The target was a DUF3168 domain-containing protein from Anaerolineae.

Target sequence: MADFRIGTSQANMTNIELLTVPLPVPRSIFREYAEIVTAASGRAYGRGLPVCKWTFAILTYAQRQQLKSYCAGLSAVVYIRTLANDDQYYNYRAIMHWPIEEERDPSKRRDRLEFEIEFTHLEKL

Starting binder, a 77-residue minibinder: SNPESEEERRRRREERERRLLRQFDEADAGYFRKVTEIHEKVESGELSEEEGERKLEEAERAYRAEIEPLIEELAAD

Modelled complex:
């Protein structure tokens, strides 16, 4: 059962499907490290804090506005629950990043297709 | 409503946000270099794998402490 949540604090996290304007279940990607580096030996290692990305196949303008309410500028601190690499849901404090190109030209008449929202600097709660 | 006041508040928030994002980039770059340095020392044999793991943990703790005030500042807006 999907359990994606978002809030402005740990106490007010809400399942995204139960928000005032309900959001659909996203596809999600979780990276344990911000970057993967390959050494000269061929060995790979990670660096940085975890990153998470939610991809929505379709968002209406109203749903876009619901999601935007968590990110007044181009970035905001949010609290999310998302699927991790072990296929379990955990809570994180994160920095939410709004796509710059969408912010510059937010159409009211078009659904957003394959809308991606990225969360960085995840800190497990 | 005061549109000019609102525009000025937005501009100041954007400038503060850009400054904070630069500070995050600087902290990230420093941490990334440290992680790479530790891995290189383990590969060369200067550090054991166990010593490397301890140093990575120390670097991560220091990094988290460095970024926490930046996160608090970003959250205050």
């Amino acid at each position: 059962m999907a359990d994606f949540r978002i809030g402005t604090s740990q106490a007010n996290m809400t399942n995204i499907e139960l928000l005032t304007v309900p959001l659909p279940v996203p596809r999600s990607i979780f990276r344990e490290y911000a970057e993967i580096v390959t050494a000269a030996s061929g060995r790979a290692y990670g660096r940085g804090l975890p990153v998470c990305k939610w991809t929505f196949a379709i968002l209406t303008y109203a749903q876009r506005q619901q999601l935007k309410s968590y990110c007044a500028g181009l970035s905001a601190v949010v609290y999310i629950r998302t699927l991790a690499n072990d296929d379990q849901y955990y809570n994180y404090r994160a920095i939410m990043h709004w796509p710059i190109e969408e912010e510059r030209d937010p159409s009211k008449r078009r659904d957003r297709l394959e809308f991606e929202i990225e969360f960085t600097h995840l800190e497990k709660l | 409503s005061n549109p000019e006041s609102e525009e000025e508040r937005r501009r100041r928030r954007e400038e503060r946000e850009r400054r904070l994002l630069r500070q995050f980039d600087e902290a990230d770059a420093g941490y990334f270099r440290k992680v790479t340095e530790i891995h290189e020392k383990v590969e060369s044999g200067e550090l054991s794998e166990e010593e490397g793991e301890r140093k990575l943990e120390e670097a991560e703790r220091a990094y988290r402490a460095e970024i926490e005030p930046l996160i608090e500042e970003l959250a205050a807006d």

The site spanned strands and loops of the target. It offered nonpolar surface at Tyr45, Leu49, Leu74, Val77 and Ile95, among polar groups such as Ser41, Arg47, Arg93, His121 and Glu123. The binder met it with two helices.

All structures and binding outcomes here were computed, and none was measured in an assay. Each trial made changes to the template, meaning the best binder so far, and was compared with it.

## Trial 1

S5E altered a binder loop residue with no steady target contact, while H39D and Y63W replaced residues lying against the target's Tyr45 and Leu49, respectively. With these swapped in, the binder was predicted to be much weaker. No reliable pose emerged, so the cause could not be traced.

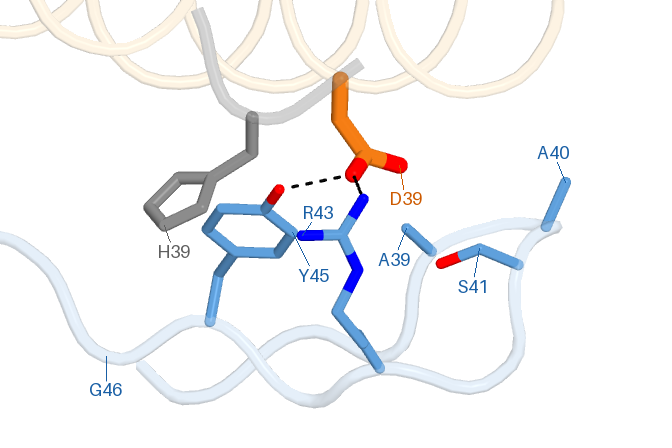
H39D near the target's Tyr45 and Ser41, with the old side chain gray, the new one orange and target residues blue. Throughout, dashed lines are the polar contacts of just the one model drawn; the text counts only contacts that most of the models share.

## Trial 2

R64V removed a salt bridge to the target's Glu123, and L74F replaced a leucine resting on its Val77 and Ile95. Carrying both, the binder formed a far weaker modelled interaction. Valine only grazed the target's Leu49 and Glu123, while phenylalanine met its Ser75 and Val77. Losing the charge pair or the Ile95 contact may have mattered.

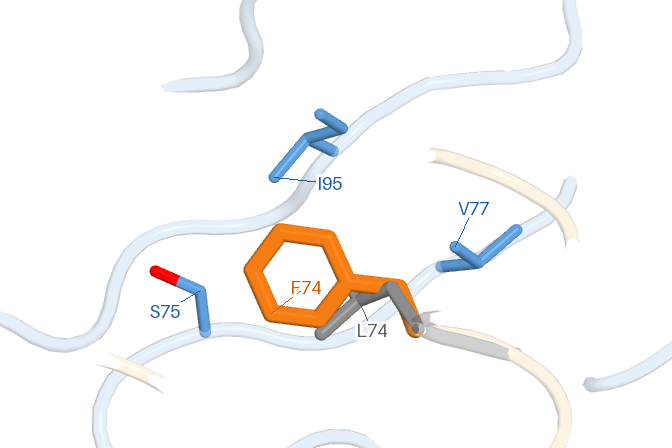
L74F with the target's Ser75, Val77 and Ile95.

## Trial 3

F24P removed a ring lying on the target's Ile95 and His121, I67V shortened a residue brushing its Leu49 and His121, and E68S removed a salt bridge to its Arg93. The predicted result was a large loss of binding. The binder could not be placed with confidence; proline may have disturbed the first helix.

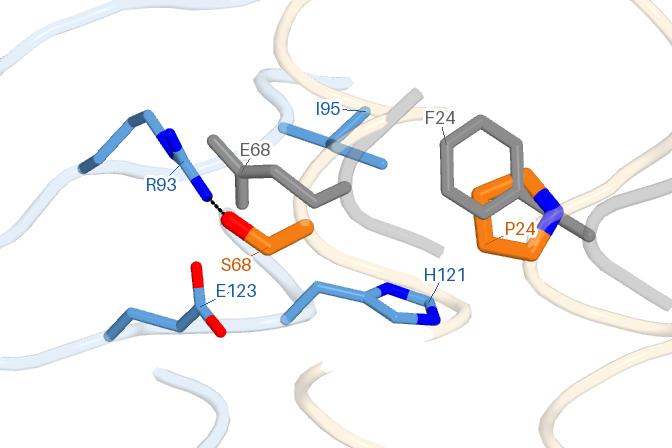
F24P and E68S with the target's Arg93, Ile95, His121 and Glu123.

## Trial 4

F32V replaced a ring against the target's Glu35, Arg47 and Gly48, while H39D and Y63H altered the partners of its Tyr45 and Leu49. The expected effect on affinity was strongly detrimental. The binder adopted another pose, with Val32 on the target's Glu123, Asp39 on its Val77 and His63 hydrogen-bonded to its His121. Shrinking these aromatic residues together perhaps undermined the original fit.

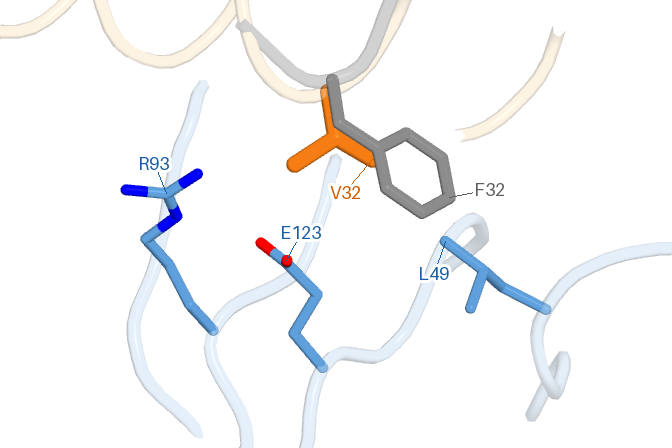
F32V with the target's Leu49, Arg93 and Glu123, the old binder laid onto the new pose.

## Trial 5

E17M replaced a glutamate hydrogen-bonded to the backbone of the target's Leu74. Y63D and A75E put acids where the binder had touched the target's Leu49 and Val77. The binder ended up much weaker in the prediction. Its pose was uncertain, though charges against nonpolar surface were a plausible liability.

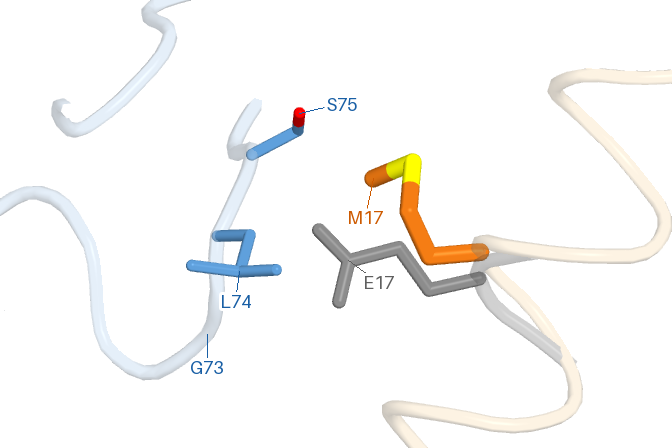
E17M near the target's Gly73, Leu74 and Ser75, the variant laid onto the earlier pose.

## Trial 6

E43Q neutralized the binder's hydrogen-bond partner for the target's Ser41, and E68D shortened its salt-bridge partner for Arg93. The computed interaction was far weaker than the template's. No dependable pose explained this, but charge or reach may have been important even for such conservative changes.

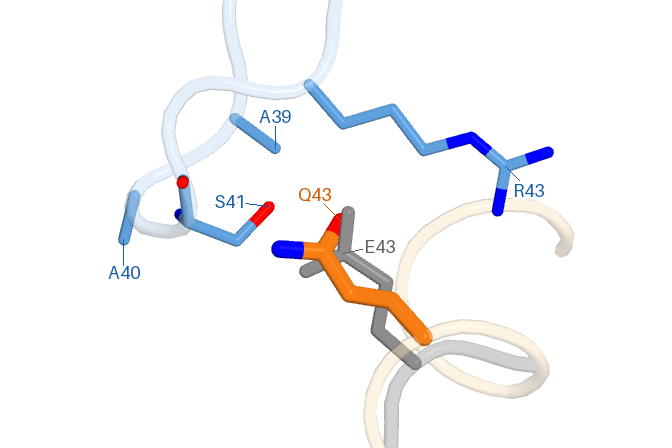
E43Q near the target's Ser41 and Arg43, the variant laid onto the earlier pose.

## Trial 7

L21K changed a residue skimming the target's Ser75 and His97, F32R the ring on its Glu35, Arg47 and Gly48, and I71L a residue against its Val77 and Arg93. A large loss of binding was predicted. Lys21 made no lasting contact, Leu71 moved to the target's Ile95, and the binder's Thr36 lost its hydrogen bond to Tyr45. Arg32 made a backbone hydrogen bond with the target's Arg47 but brought like charges together, a possible penalty.

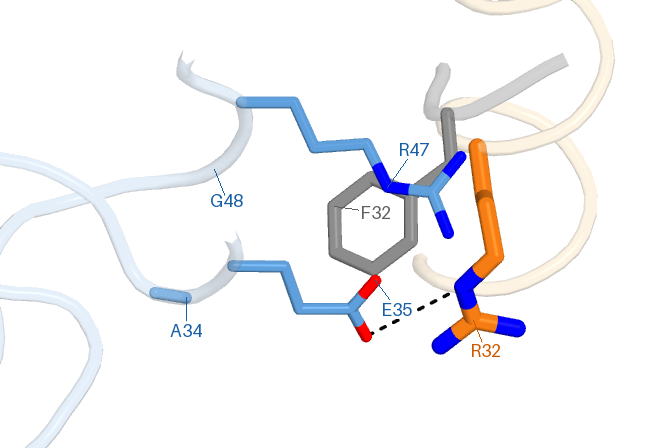
F32R with the target's Glu35, Arg47 and Gly48.

## Trial 8

D28T replaced a hydrogen-bond partner of the target's His121, F32D the ring beside its Arg47, and A75F an alanine on its Val77. The modelled effect on affinity was severely detrimental. No credible pose was found; crowding at Val77 was one possibility.

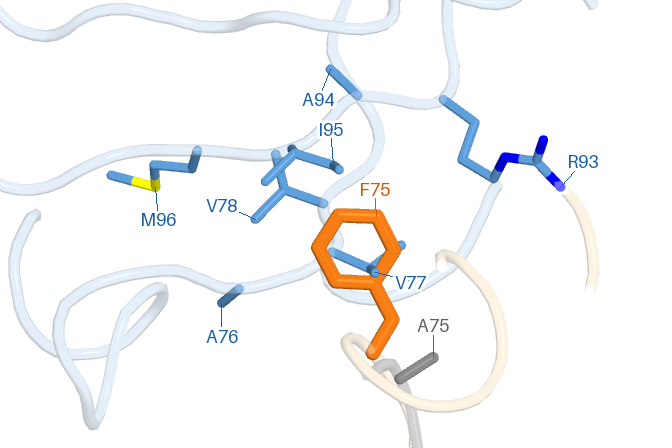
A75F near the target's Val77, Arg93 and Ile95, the variant laid onto the earlier pose.

## Trial 9

F24Y added a hydroxyl to the ring on the target's Ile95 and His121, and E43P removed the hydrogen bond to its Ser41. These gave a much weaker predicted binder. The pose changed, leaving Tyr24 on the target's Val37 and Arg47 and Pro43 without a steady partner. Either a poorly accommodated hydroxyl or a helix distorted by proline could have been responsible.

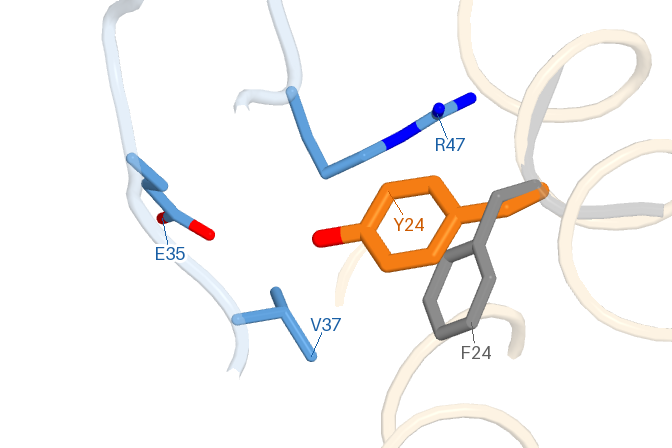
F24Y with the target's Glu35, Val37 and Arg47, the old binder laid onto the new pose.

## Trial 10

Y63W enlarged the ring on the target's Leu49, and E66A trimmed a residue with no regular target contact. The variant's modelled interaction was weaker than the template's. Tryptophan reached the target's Gly48 as well, and other contacts formed, but the binder's Tyr31 left Gly48, its Ile71 left Val77 and its Thr36 lost the bond to Tyr45. The larger ring may have nudged the interface out of register.

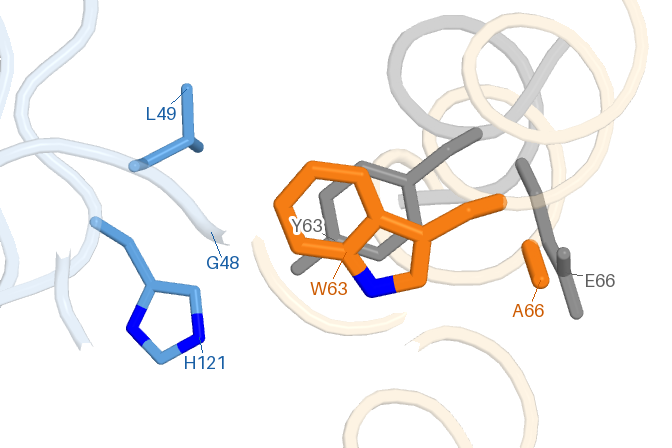
Y63W and E66A with the target's Gly48, Leu49 and His121.

## Trial 11

V35Y enlarged a residue against the target's Tyr45 and Arg47, and R64K altered the salt-bridge partner of its Glu123. The predicted result was a steep loss of binding. Lysine kept the bridge, and tyrosine added a hydrogen bond to the backbone of the target's Gly46. However, the binder's Tyr31 again lost Gly48 and its Thr36 the bond to Tyr45, suggesting that added bulk displaced neighbors.

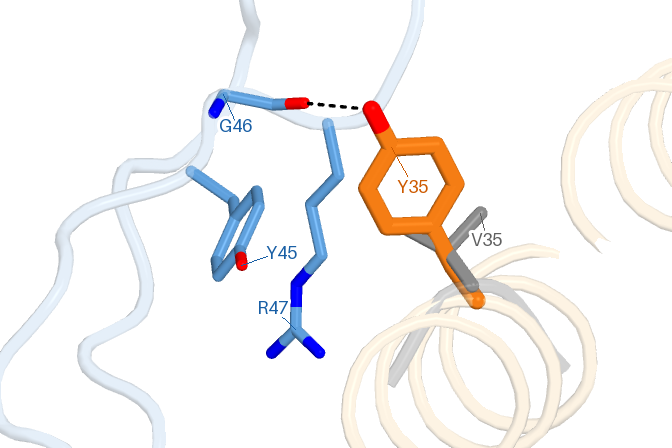
V35Y with the target's Tyr45, Gly46 and Arg47.

## Trial 12

V35N and H39K replaced residues resting on the target's Tyr45, the valine also touching its Arg47. The expected effect on affinity was strongly detrimental. Lysine stayed on Tyr45, but asparagine left it and scarcely reached Arg47. Together with the previous trial, this suggested that binder position 35 suited a compact nonpolar group.

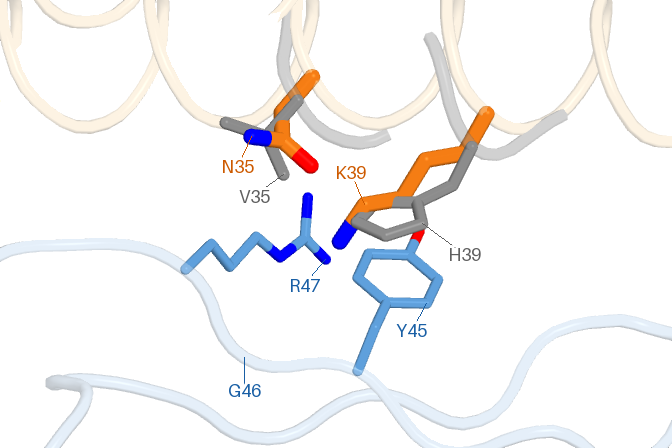
H39K and V35N with the target's Tyr45, Gly46 and Arg47.

## Trial 13

F32N replaced the ring on the target's Glu35, Arg47 and Gly48, and R64K again altered the salt-bridge partner of its Glu123. With these swapped in, the binder was predicted to be stronger, and it became the template. Asn32 lay against Arg47, perhaps suiting that charged neighbor as a neutral polar group. Lys64 touched Glu123 without a salt bridge, and the binder's Glu68 came close to that same acid. These contacts did not readily explain the gain, and neither change was tested alone.

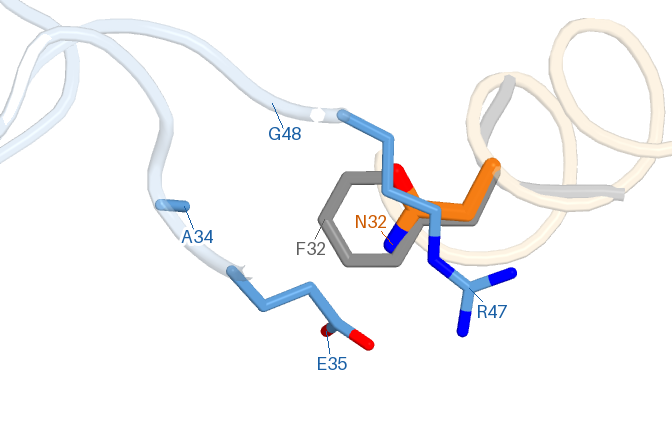
F32N with the target's Glu35, Arg47 and Gly48.

## Trial 14

K64M removed the positive charge beside the target's Glu123, I67L altered a residue grazing its Leu49 and His121, and A75I enlarged one on its Val77. The computed interaction was weaker than the template's. Methionine touched both Leu49 and Glu123, while the other new residues kept the old partners. As with valine earlier, a neutral position 64 may have left the nearby acids uncompensated.

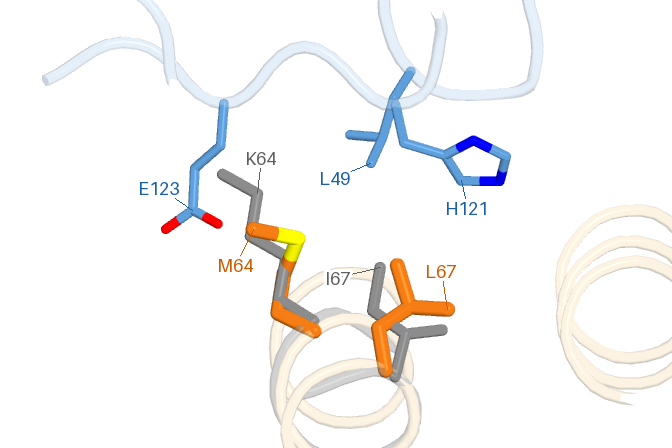
K64M and I67L with the target's Leu49, His121 and Glu123.

## Trial 15

N32E put an acid at the contact with the target's Arg47, E68D shortened the salt-bridge partner of its Arg93, and A75W enlarged the residue on its Val77. A large loss of binding was predicted. No trustworthy pose remained, though lost reach or excess bulk would have fitted earlier results.

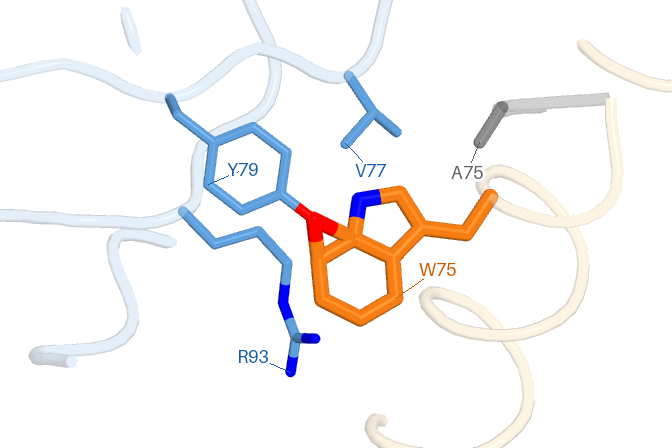
A75W with the target's Val77, Tyr79 and Arg93.

## Trial 16

E43N shortened and neutralized the hydrogen-bond partner of the target's Ser41, and I71L moved the branch of a side chain on its Val77 and Arg93. The modelled effect on affinity was severely detrimental. The pose was unresolved, leaving the reason unknown.

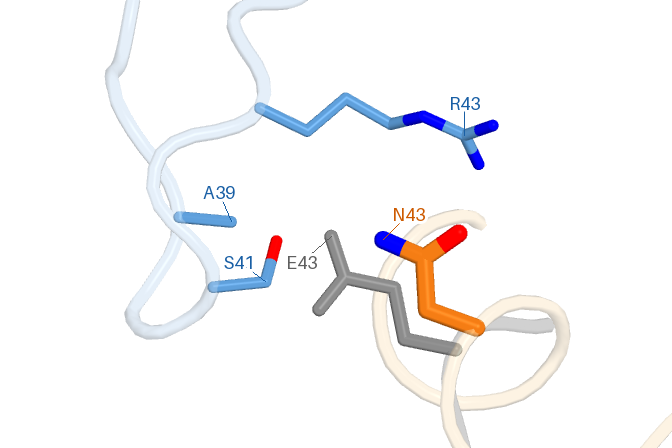
E43N near the target's Ala39, Ser41 and Arg43, the variant laid onto the earlier pose.

## Trial 17

E14K reversed a charge with no steady target contact, F24S removed the ring on the target's Ile95 and His121, and L74D replaced the leucine on its Val77 and Ile95. The binder ended up much weaker in the prediction. It had no convincing pose, plausibly because the nonpolar patch around Ile95 now faced polar groups.

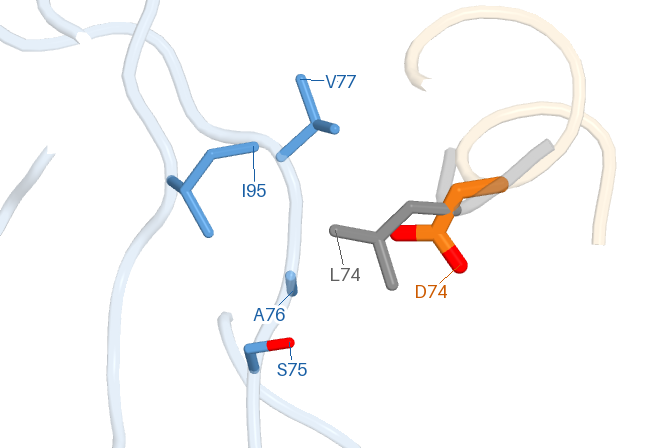
L74D with the target's Ser75, Ala76, Val77 and Ile95.

## Trial 18

E17D shortened a residue touching the target's Gly73 and Leu74 and hydrogen-bonded to the latter's backbone. Y31N removed a ring from the target's Gly48, and E50A changed a residue without a steady contact. The predicted interaction was stronger, and this variant became the template. Asp17 kept the hydrogen bond, Asn31 only brushed Gly48 and Ala50 stayed clear. The binder's Arg13, Glu14 and Leu74 gained contacts with the target's Gly73, Leu74 and Ala76, respectively. The shorter acid may have let the helix settle closer, although its contribution was not isolated.

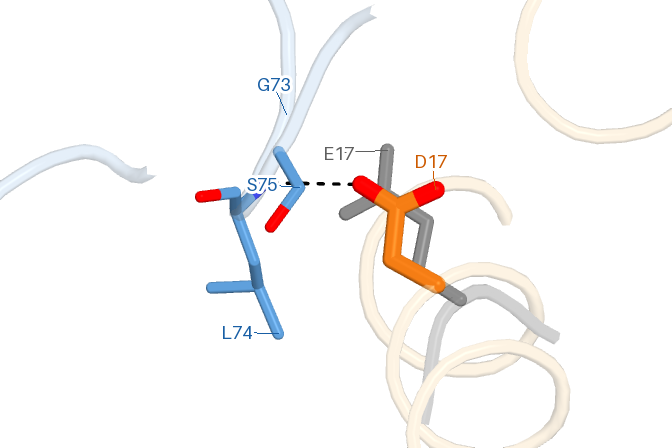
E17D with the target's Gly73, Leu74 and Ser75.

## Trial 19

N32G removed the side chain on the target's Arg47, and T36L replaced a threonine hydrogen-bonded to its Tyr45 and Arg47. The predicted result was a large loss of binding. The pose shifted, carrying Leu36 to the target's Val77, Arg93 and Ile95 and leaving Gly32 barely against its Leu49 and His121. Other binder residues engaged Arg47, but losing threonine's bonds or loosening the helix with glycine may have cost more.

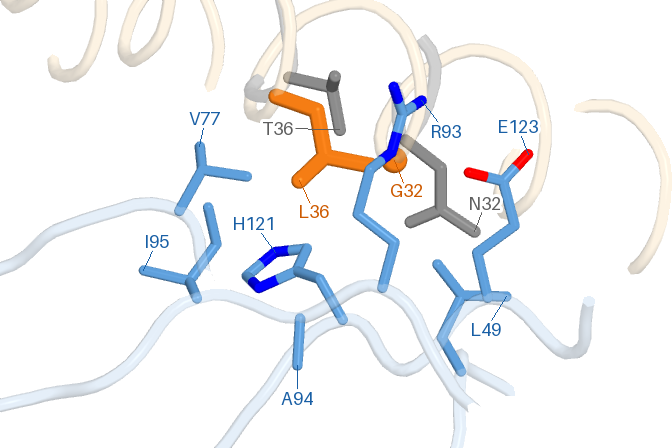
T36L and N32G with the target's Leu49, Val77, Arg93 and Ile95, the old binder laid onto the new pose.

## The resulting design

The best design came from trial 18 and carried E17D, Y31N, F32N, E50A and R64K. It was predicted to bind far better than the starting binder, with a confidently modelled interface.

Final sequence: SNPESEEERRRRREERDRRLLRQFDEADAGNNRKVTEIHEKVESGELSEAEGERKLEEAERAYKAEIEPLIEELAAD

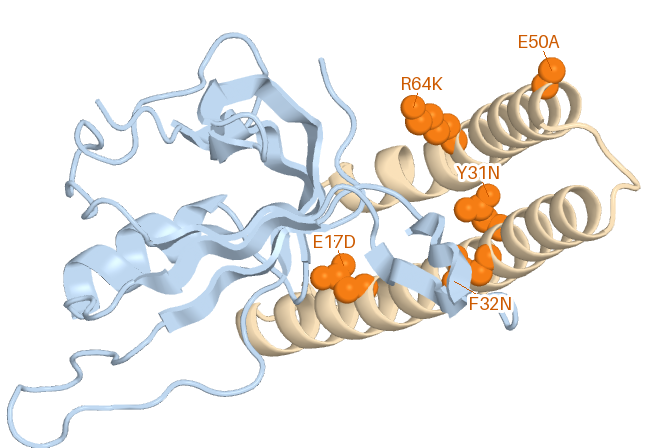
The final complex, with the target pale blue, the binder pale orange and side chains that differ from the start as orange spheres.

Because changes were always tested together, preferences at single positions remained inferences. The predictions favored nonpolar binder residues over the target's Val77 and Ile95: Phe24, Ile71, Leu74 and a small Ala75. They also favored the binder's compact Val35 and its His39 on the target's Tyr45, and its Tyr63 on Leu49.

Around these, the favored binder placed Asp17 at the backbone of the target's Leu74, Asp28 at His121, a hydrogen-bonding Thr36 at Tyr45 and Arg47, and a neutral Asn32 beside Arg47. It used full-length glutamates at 43 and 68 for the target's Ser41 and Arg93, and a positive residue at 64 beside Glu123. Aromatic rings at binder positions 31 and 32 were dispensable.

The predictions disfavored variants with helical prolines or glycine, charges against nonpolar surface, a charge at binder position 32, or extra bulk at 35, 63 or 75. New contacts tended not to pay when established ones were displaced.